# Designing an antibody against a DUF3024 protein

The target is a bacterial DUF3024 domain-containing protein: MRNELDLSFRVQGQSVEIFEIRPMWREPDKKIEGSVAKATYVKTSKVWKVYWQRADLKWHSYKPNPQVKTLAEFLEVVDRDEYACFFG

The starting antibody Fv, numbered sequentially along each chain: VH: EVKLVESGGDLVKPGGSLKLSCAASGFTFSRYYMSWVRQTPDKRLEWVATISSGGGYTYYPDSVKGRFTISRDNAKNTLYLQMSSLKSEDTAMYYCARALIITRGYFAYWGQGTTVTVSS VL: DIELTQSPSSLTVTAGEKVTMSCKSSQSLYRSSNGVNFLTWYQQKPGQPPKLLIYWASIRASGVPDRFTGSGSGRDFTLTISSVQAEDLAVYYCQNALTTPTTFGAGTKLELK

Predicted structure:
């Protein structure tokens, strides 16, 4: 569906990445992934560093909340999308 | 801040029909999968239906498939459940529920519920 | 369909005691592509809707006190309350969040003396 928001996530090592899944143009059995957000746990400081992917396809620190204490806080920050960075 | 308010529960006879509504506020409704979950008089919880954020995909357990239709109006921030061919087993408190945006399998927000009673 | 078996069906404890309850799944709830166990815990106090307590087996939802701990993997999961408070009187439900249909256990009722 063209107006659907379809998200998934993966946990790899100390990182959790959120990405959007979209069907390819006119080949709906093929999918493309677009990175949205990730959090990386920093063991020494015991925080999660929060990043978002901008149009340059690079990871940038999410300046409104560059770090959070818990994974649940990261997921809520993305859920709220207070500054329309993750989902526009 | 997230608020879900169900309405439309009533007493109906077996074989009857009923349409439930859920008014949503405090979030961008069109981004989220939305669900109905019911709690029967014996306090068991049963998932009833889920609809995708744009409304293009709907999901039902076998117990209600073919009898219930979930729908949404994103312009009105409203979720619906059209129930038909109602049975006594459908008697329950019906909750409107929403997950966090990245997960669709568990329910972070629930309304207060609306009661459906199917009795002759 | 995945069946969840919760035990015990009820328990009565004194405030301050440690409480442990079990949820056993008929099939593994682990998904390697996501790297998590899709087991959820809810708390339901009398006259209220269920409240999300734990997701991904061990992640406390926002606002959930540290005394609640979810653990386990695969098919065997545990909810622990390290020091039960009066406000913890509730029925606790586990949920399979991995497959369709999503299914719930029958609940464990926690009562205080």
């Amino acid at each position: 569906m063209r107006n659907e928001l379809d998200l998934s996530f993966r946990v790899q090592g100390q990182s959790v990445e959120i990405f959007e899944i979209r069907p390819m143009w006119r080949e709906p059995d093929k999918k493309i992934e677009g990175s949205v957000a990730k959090a990386t746990y920093v063991k020494t400081s015991k925080v999660w560093k929060v990043y978002w992917q901008r149009a340059d396809l690079k990871w940038h620190s999410y300046k409104p909340n560059p770090q959070v204490k818990t994974l649940a806080e990261f997921l809520e920050v993305v859920d709220r999308d207070e500054y329309a960075c993750f989902f526009g | 801040e997230v608020k879900l308010v169900e309405s439309g529960g009533d007493l109906v006879k077996p074989g009857g029909s009923l349409k439930l509504s859920c008014a949503a506020s405090g979030f961008t409704f069109s981004r989220y999968y939305m669900s109905w979950v019911r709690q029967t008089p014996d306090k068991r919880l049963e998932w009833v239906a889920t609809i995708s954020s744009g409304g293009g995909y709907t999901y039902y357990p076998d117990s209600v498939k073919g009898r219930f239709t979930i729908s949404r109006d994103n312009a009105k921030n409203t979720l619906y459940l059209q129930m038909s061919s109602l049975k006594s087993e459908d008697t329950a408190m019906y909750y409107c529920a929403r997950a966090l945006i990245i997960t669709r399998g568990y329910f972070a927000y629930w309304g207060q519920g609306t009661t459906v009673t199917v009795s002759s | 369909d995945i069946e969840l078996t919760q035990s015990p069906s009820s328990l009565t404890v004194t405030a301050g005691e440690k409480v442990t309850m079990s949820c056993k799944s008929s099939q593994s709830l682990y998904r390697s592509s996501n790297g998590v166990n899709f087991l959820t815990w809810y708390q339901q106090k009398p006259g209220q809707p269920p409240k999300l307590l734990i997701y991904w087996a061990s992640i406390r939802a926002s606002g959930v006190p540290d005394r609640f701990t979810g653990s386990g993997s695969g098919r065997d999961f545990t909810l622990t309350i390290s020091s039960v408070q009066a406000e913890d009187l509730a029925v606790y439900y586990c949920q399979n969040a991995l497959t369709t249909p999503t299914t719930f256990g029958a609940g464990t009722k926690l009562e205080l003396k």

All structures and binding outcomes here are computed predictions, and none is an experimental measurement.

## The VH loops and their VL neighbours

What happens with arginine in place of VH Gly54 and histidine in place of VH Leu100? Predicted binding is much weaker. In the starting design, the first template, Gly54 in CDR-H2 hydrogen-bonds through its backbone to target Glu4, and Leu100 in CDR-H3 rests against target Asp79. The mutant cannot be placed reliably on the target, so its contacts are unknown.

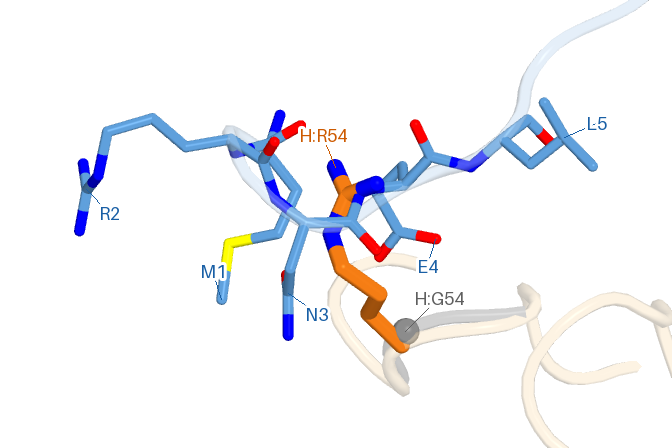
Arginine (orange) in place of VH Gly54 (gray), overlaid on the template's pose, with target residues Met1 to Leu5 (blue). Each close-up shows one of several predicted models, with close polar atoms joined by dashes; the discussion ignores those that don't recur across predictions.

How does the design fare with valine in place of VH Ile101 and alanine in place of VH Tyr109? This CDR-H3 mutant scores far below the template and has no dependable pose. Ile101 lies against target Leu5, Leu7, Asp79 and Phe87, a space valine may underfill. Tyr109 makes no steady target contact but could support the loop.

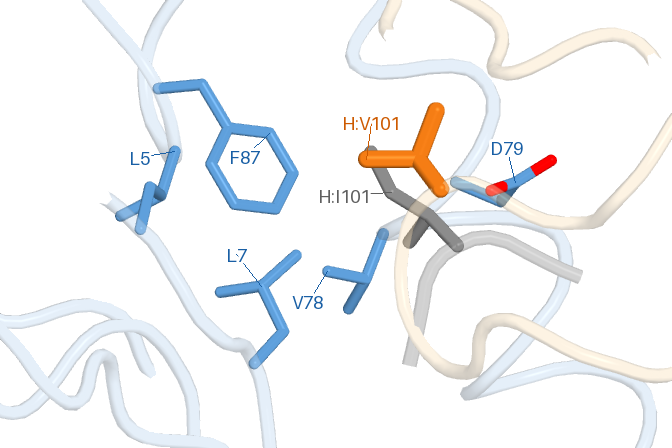
Valine in place of VH Ile101, with target Leu5, Leu7, Asp79 and Phe87.

What about asparagine in place of VH Ser52 and isoleucine in place of VL Arg60? The result is a large predicted loss. Ser52 in CDR-H2 hydrogen-bonds to target Glu4, while Arg60 in CDR-L2 only grazes target Ala72. The mutant's placement is too uncertain to reveal a cause.

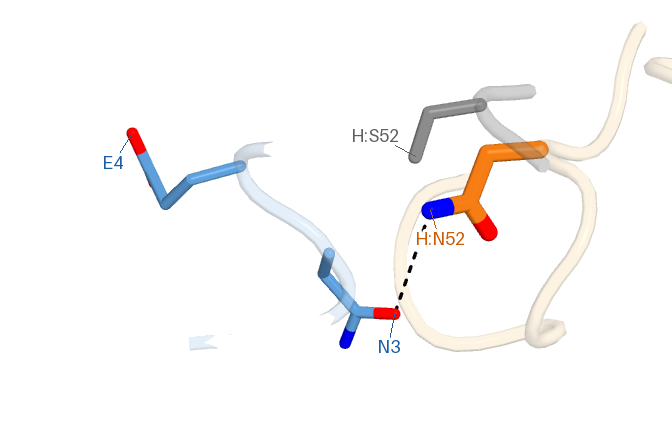
Asparagine in place of VH Ser52, with target Asn3 and Glu4.

What follows from serine in place of VH Tyr57 and arginine in place of VL Ser33? The mutant scores above the template and replaces it. In CDR-H2, Ser57 only brushes target Glu4, where tyrosine packs; in CDR-L1, Arg33 skims target Phe9 and Arg10 as serine does.

Neither site explains the gain, which may come from shifts elsewhere. VL Asn34 gains a hydrogen bond to target Ser8, and VL Val36 and Ile59 meet target Val11 and Leu71, respectively, although some VH contacts with target Glu4 and Leu5 disappear.

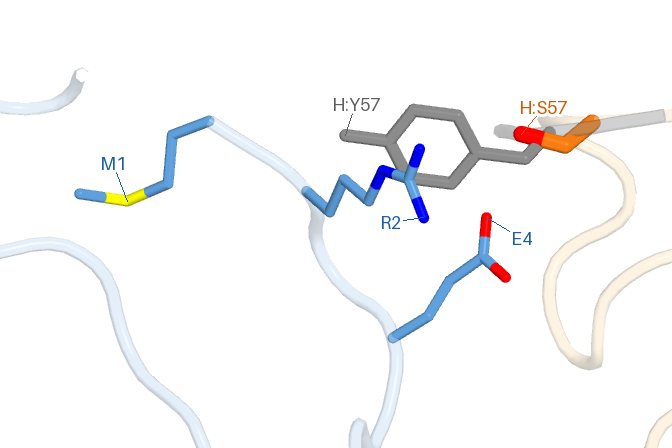
Serine in place of VH Tyr57, with target Met1, Arg2 and Glu4.

What comes of arginine in place of VH Ser53, leucine in place of VH Tyr106 and serine in place of VL Pro101? Together they are predicted to boost binding, and all enter the template. Position 53 in CDR-H2 trades a backbone hydrogen bond to target Glu4 for a bond to the backbone of target Leu5. The other sites, in CDR-H3 and CDR-L3, have no stable target contact before or after. VH Arg31 gains packing against target Phe87 while VH Tyr32 and Ile101 lose some contact, and no single edit can be credited.

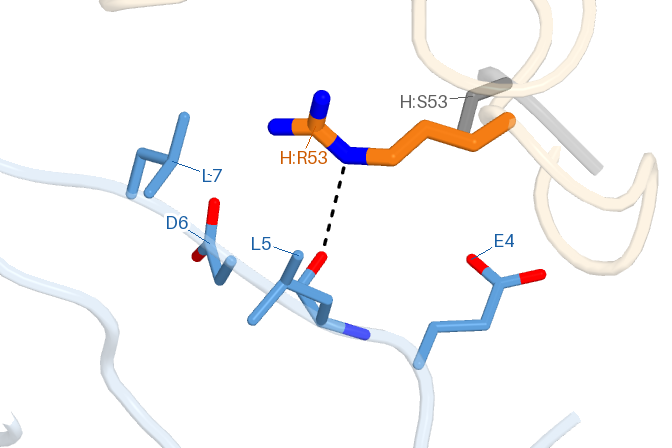
Arginine in place of VH Ser53, with target Glu4, Leu5, Asp6 and Leu7.

How do isoleucine in place of VH Arg53 and tyrosine in place of VL Phe38 compare with the template? The mutant is far inferior by the score. Isoleucine's side chain cannot hydrogen-bond to target Leu5 and lies against target Arg2 and Asn3 instead. In CDR-L1, Tyr38 keeps little of phenylalanine's packing against target Phe9. Backbone hydrogen bonds from CDR-H2 to target Glu4 and from VL Asn34 to target Val11 also vanish, so either edit could be responsible.

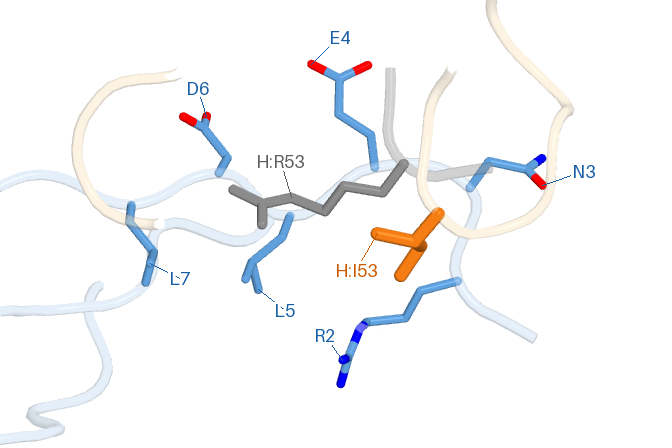
Isoleucine in place of VH Arg53, with target residues Arg2 to Leu7.

What is the effect of serine in place of VH Ala99 and glycine in place of VL Arg33? Predicted binding is weaker. Before and after, position 99 in CDR-H3 hardly reaches target Asp79, and position 33 just skims target Phe9 and Arg10. The contacts do not explain the loss, though glycine might loosen CDR-L1.

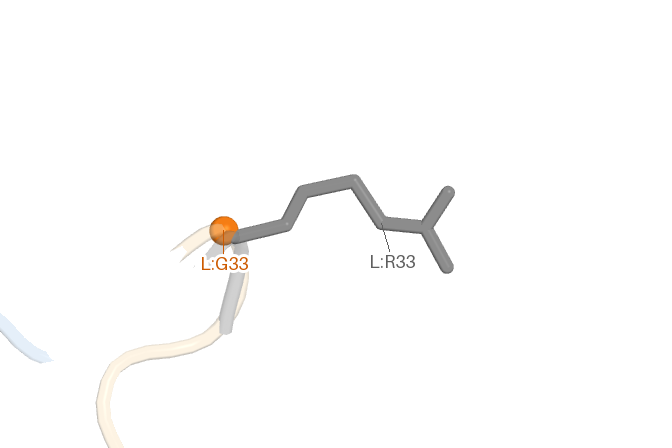
Glycine in place of VL Arg33, with no target residue near enough to draw.

## Along the target's helix

What happens with leucine in place of VH Ala108 and valine in place of VL Ser62? The pair brings a predicted gain and joins the template. Leu108 in CDR-H3 reaches target Glu76, where alanine has no steady contact. Val62 in CDR-L2 gives up serine's hydrogen bonds to that glutamate and nestles against target Ala72, Glu73 and Glu76. Glutamate has a nonpolar stem, which may explain why an acidic helix accommodates these hydrophobic side chains.

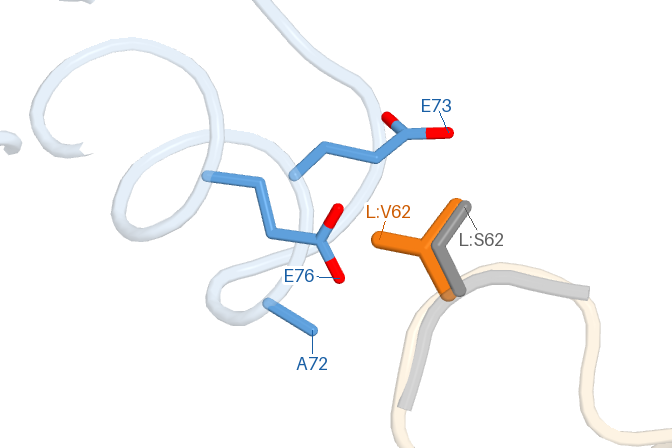
Valine in place of VL Ser62, with target Ala72, Glu73 and Glu76.

And with valine in place of VH Leu108 and tyrosine in place of VL Phe38? The mutant scores far below the template. The shorter valine no longer reaches target Glu76. Tyr38 still rests against target Phe9, but VL Asn34 loses its hydrogen bonds to target Ser8, Phe9 and Val11. Both Tyr38 mutants lose the Val11 bond, suggesting that the added hydroxyl disturbs CDR-L1.

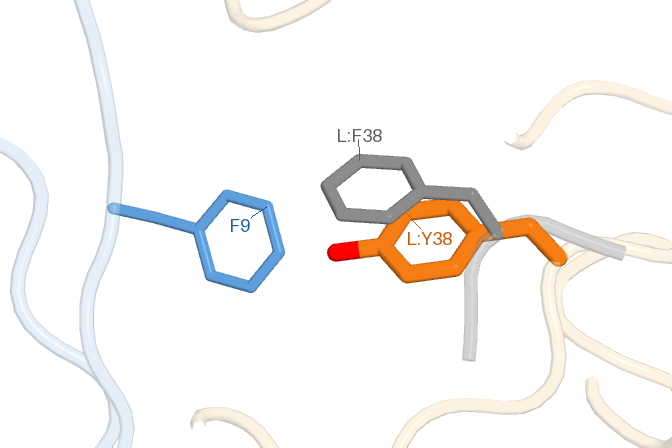
Tyrosine in place of VL Phe38, with target Phe9.

What do arginine in place of VH Tyr32 and lysine in place of VH Leu108 do? They are predicted to diminish binding. Arg32 in CDR-H1 keeps the hydrogen bond to the backbone of target Asp79 and adds packing and a salt bridge there. Lys108 exchanges packing against target Glu76 for a salt bridge. The new charge pairs may not repay the cost of stripping water from them.

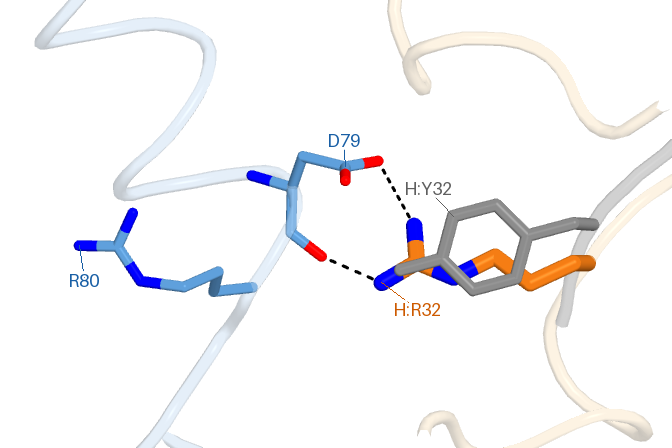
Arginine in place of VH Tyr32, with target Asp79 and Arg80.

## Where VL meets the target's strand and helix

How does a mutant fare with asparagine in place of VH Gly54, tyrosine in place of VL Gly35 and leucine in place of VL Phe38? It shows a large predicted loss. Asn54 engages target Glu4 and Tyr35 leans on target Val11, where the template's glycines contribute little. However, Leu38 loses target Phe9, VL Asn34 and Val36 lose their hold on target Val11, and VH Leu108 leaves target Glu76. The new contacts apparently cannot replace these.

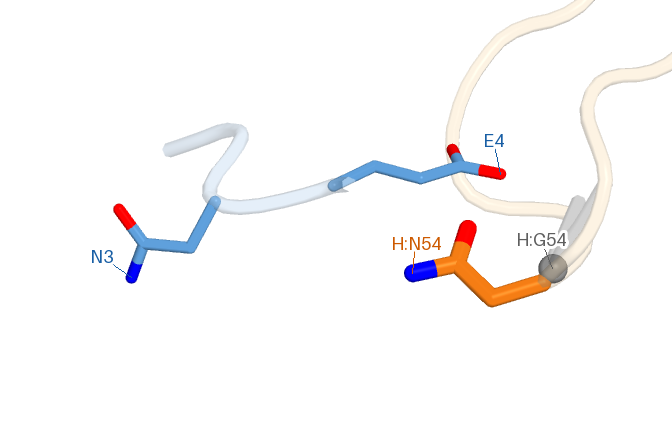
Asparagine in place of VH Gly54, with target Asn3 and Glu4.

What about valine in place of VH Leu100, tryptophan in place of VL Asn34 and valine in place of VL Tyr55? Predicted binding is far weaker, and no trustworthy pose emerges. In the template, Leu100 meets target Asp79, Asn34 hydrogen-bonds along the target's strand, and the framework residue Tyr55 covers target Ala72 and Leu75. Bulky tryptophan probably cannot reproduce asparagine's bonding, but any of the edits could contribute.

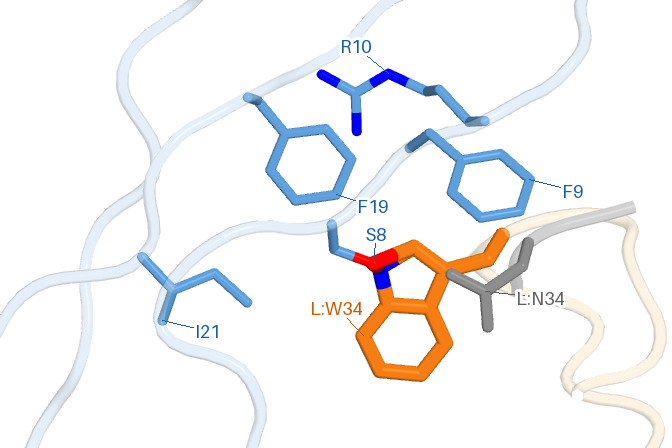
Tryptophan in place of VL Asn34, with target Ser8, Phe9, Arg10, Phe19 and Ile21.

What results from threonine in place of VL Phe38 and leucine in place of VL Ala61? By the score, the mutant is greatly inferior. Small, polar threonine loses target Phe9. In CDR-L2, where alanine only brushes target Ala72, Leu61 settles against target Glu76. Meanwhile VH Leu108 loses that glutamate and VL Tyr55 loses target Ala72, so the new leucine may displace existing packing.

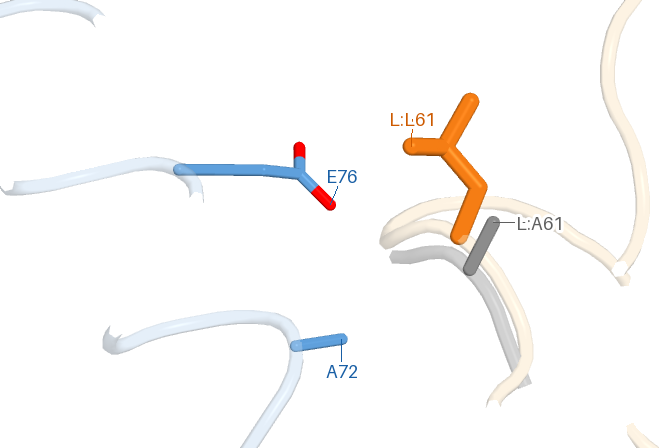
Leucine in place of VL Ala61, with target Ala72 and Glu76.

Where do arginine in place of VH Tyr33 and methionine in place of VL Tyr55 leave the design? It scores about level with the template, which is kept. Arg33 in CDR-H1 replaces a glancing contact with target Asp6 by a salt bridge to target Glu4, and VH Ser30 and Ser52 pick up target Met1 and Asn3. Met55 retains only faint contact with target Ala72 and Leu75. Gains and losses may cancel, or both may be small.

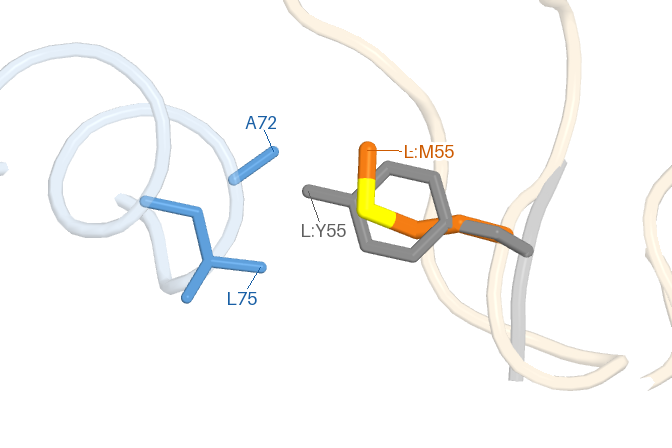
Methionine in place of VL Tyr55, with target Ala72 and Leu75.

What happens with lysine in place of VH Arg53, tyrosine in place of VL Val36 and valine in place of VL Tyr55? The combination is predicted to diminish binding sharply. In the current template, Arg53 forms a salt bridge with target Asp6 and lies against target Leu7; lysine keeps only the bridge. Val55 falls short of the target's helix. Tyr36 in CDR-L1 still meets target Phe9 and Val11, but its bulk may crowd the site, since VH Ile102 loses target Phe9 and VL Asn34 loses its backbone bond to target Val11.

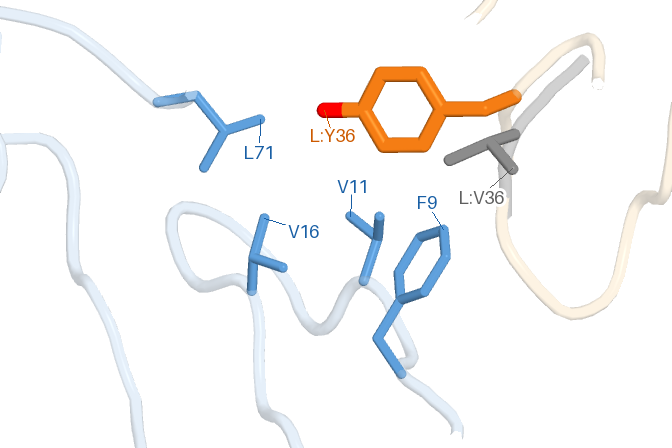
Tyrosine in place of VL Val36, with target Phe9, Val11, Val16 and Leu71.

## CDR-H3 and the adjoining VL aromatics

How do methionine in place of VH Ile101 and histidine in place of VL Tyr55 perform? The mutant scores below the template. Met101 keeps target Leu7 and Phe87 and its backbone hydrogen bond to target Asp79, but no longer packs against that aspartate. His55 scarcely reaches target Ala72 and Leu75. Looser packing along the helix is a plausible cause, even though VH Ile102 gains target Leu7.

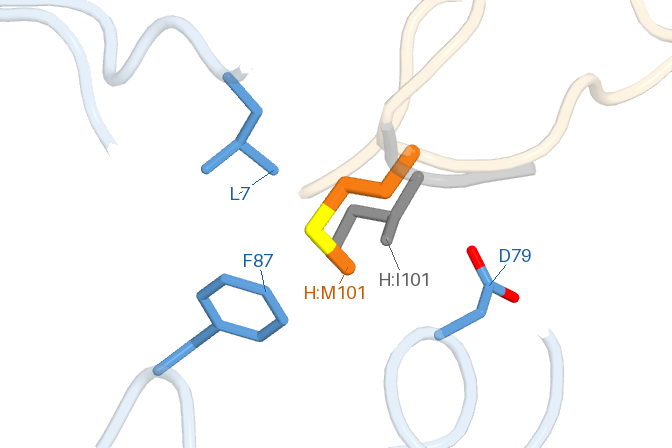
Methionine in place of VH Ile101, with target Leu7, Asp79 and Phe87.

What follows from tyrosine in place of VH Arg104 and leucine in place of VL Trp56? The predicted loss is large. Neutral tyrosine in CDR-H3 cannot keep the salt bridge to target Asp6. In CDR-L2, tryptophan's broad ring spans target Phe9, Val11, Leu71 and Leu75, linking strand and helix, whereas leucine retains only Phe9. Either loss could account for the outcome.

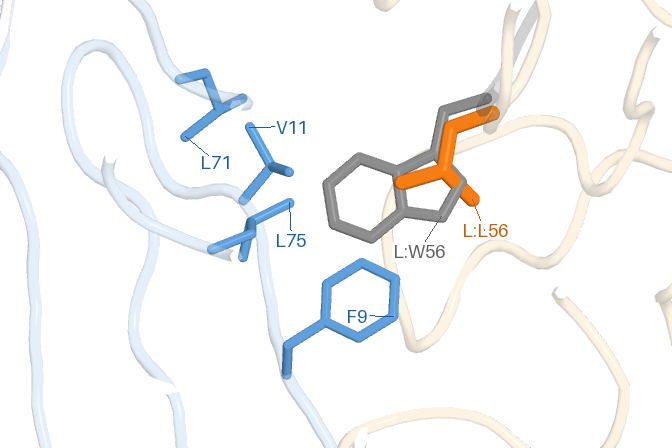
Leucine in place of VL Trp56, with target Phe9, Val11, Leu71 and Leu75.

What comes of proline in place of VH Tyr33, aspartate in place of VH Ile101 and isoleucine in place of VL Tyr55? Predicted binding is much weaker. Asp101 keeps the backbone bond to target Asp79 but loses isoleucine's packing, and its charge probably suits this hydrophobic, acid-edged site poorly. Pro33 gives up a faint contact with target Asp6, Ile55 loses the target's helix, and the salt bridge from VH Arg104 to target Asp6 breaks.

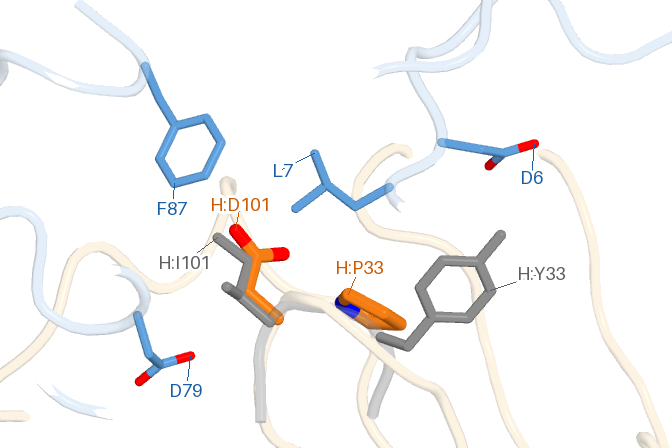
Aspartate in place of VH Ile101 and proline in place of VH Tyr33, with target Asp6, Leu7, Asp79 and Phe87.

## The whole interface

The best design scores far above the start. It carries Arg53, Ser57, Leu106 and Leu108 in VH, and Arg33, Val62 and Ser101 in VL.

Its sequence: VH: EVKLVESGGDLVKPGGSLKLSCAASGFTFSRYYMSWVRQTPDKRLEWVATISRGGGSTYYPDSVKGRFTISRDNAKNTLYLQMSSLKSEDTAMYYCARALIITRGLFLYWGQGTTVTVSS VL: DIELTQSPSSLTVTAGEKVTMSCKSSQSLYRSRNGVNFLTWYQQKPGQPPKLLIYWASIRAVGVPDRFTGSGSGRDFTLTISSVQAEDLAVYYCQNALTTSTTFGAGTKLELK

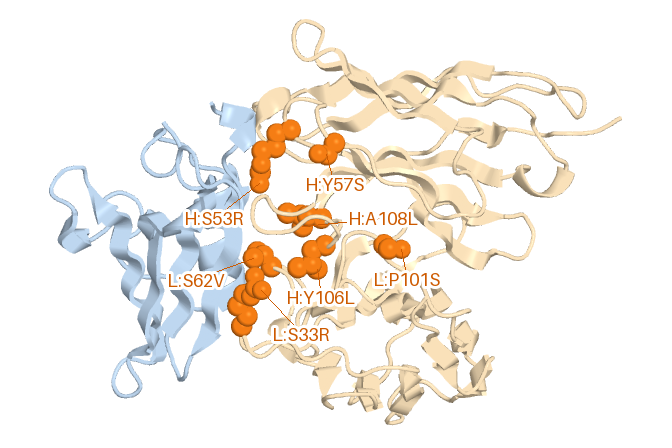
The final complex, with the target pale blue, the binder pale orange and side chains that differ from the start as orange spheres.

Because every mutant combines edits, preferences at single positions are inferences. The predictions favor a hydrophobic centre, with VH Ile101 against target Leu7 and Phe87, and VH Ile102 and VL Val36, Phe38 and Trp56 gathered around target Phe9. Beside it they favor VL Asn34, hydrogen-bonded to target Ser8, Phe9 and Val11.

Along the target's helix, they favor nonpolar packing from VH Leu108 and VL Val62 against Glu76, and VL Tyr55 over Ala72 and Leu75, although methionine at VL 55 appears in a mutant with little predicted change. VH Arg53 and Arg104 pair with target Asp6, VH Arg98 with target Asp79, and VH Arg31 with target Asp81, but further salt bridges bring no predicted gain in the mutants tried.

The predictions disfavor replacing VL Phe38, shrinking VL Trp56, adding bulk at VL 34 to 36, putting valine or isoleucine at VL 55, and shortening or charging VH Ile101 or Leu108. They favor adding packing at the edge of the interface while leaving the hydrophobic centre and the strand's hydrogen bonds intact.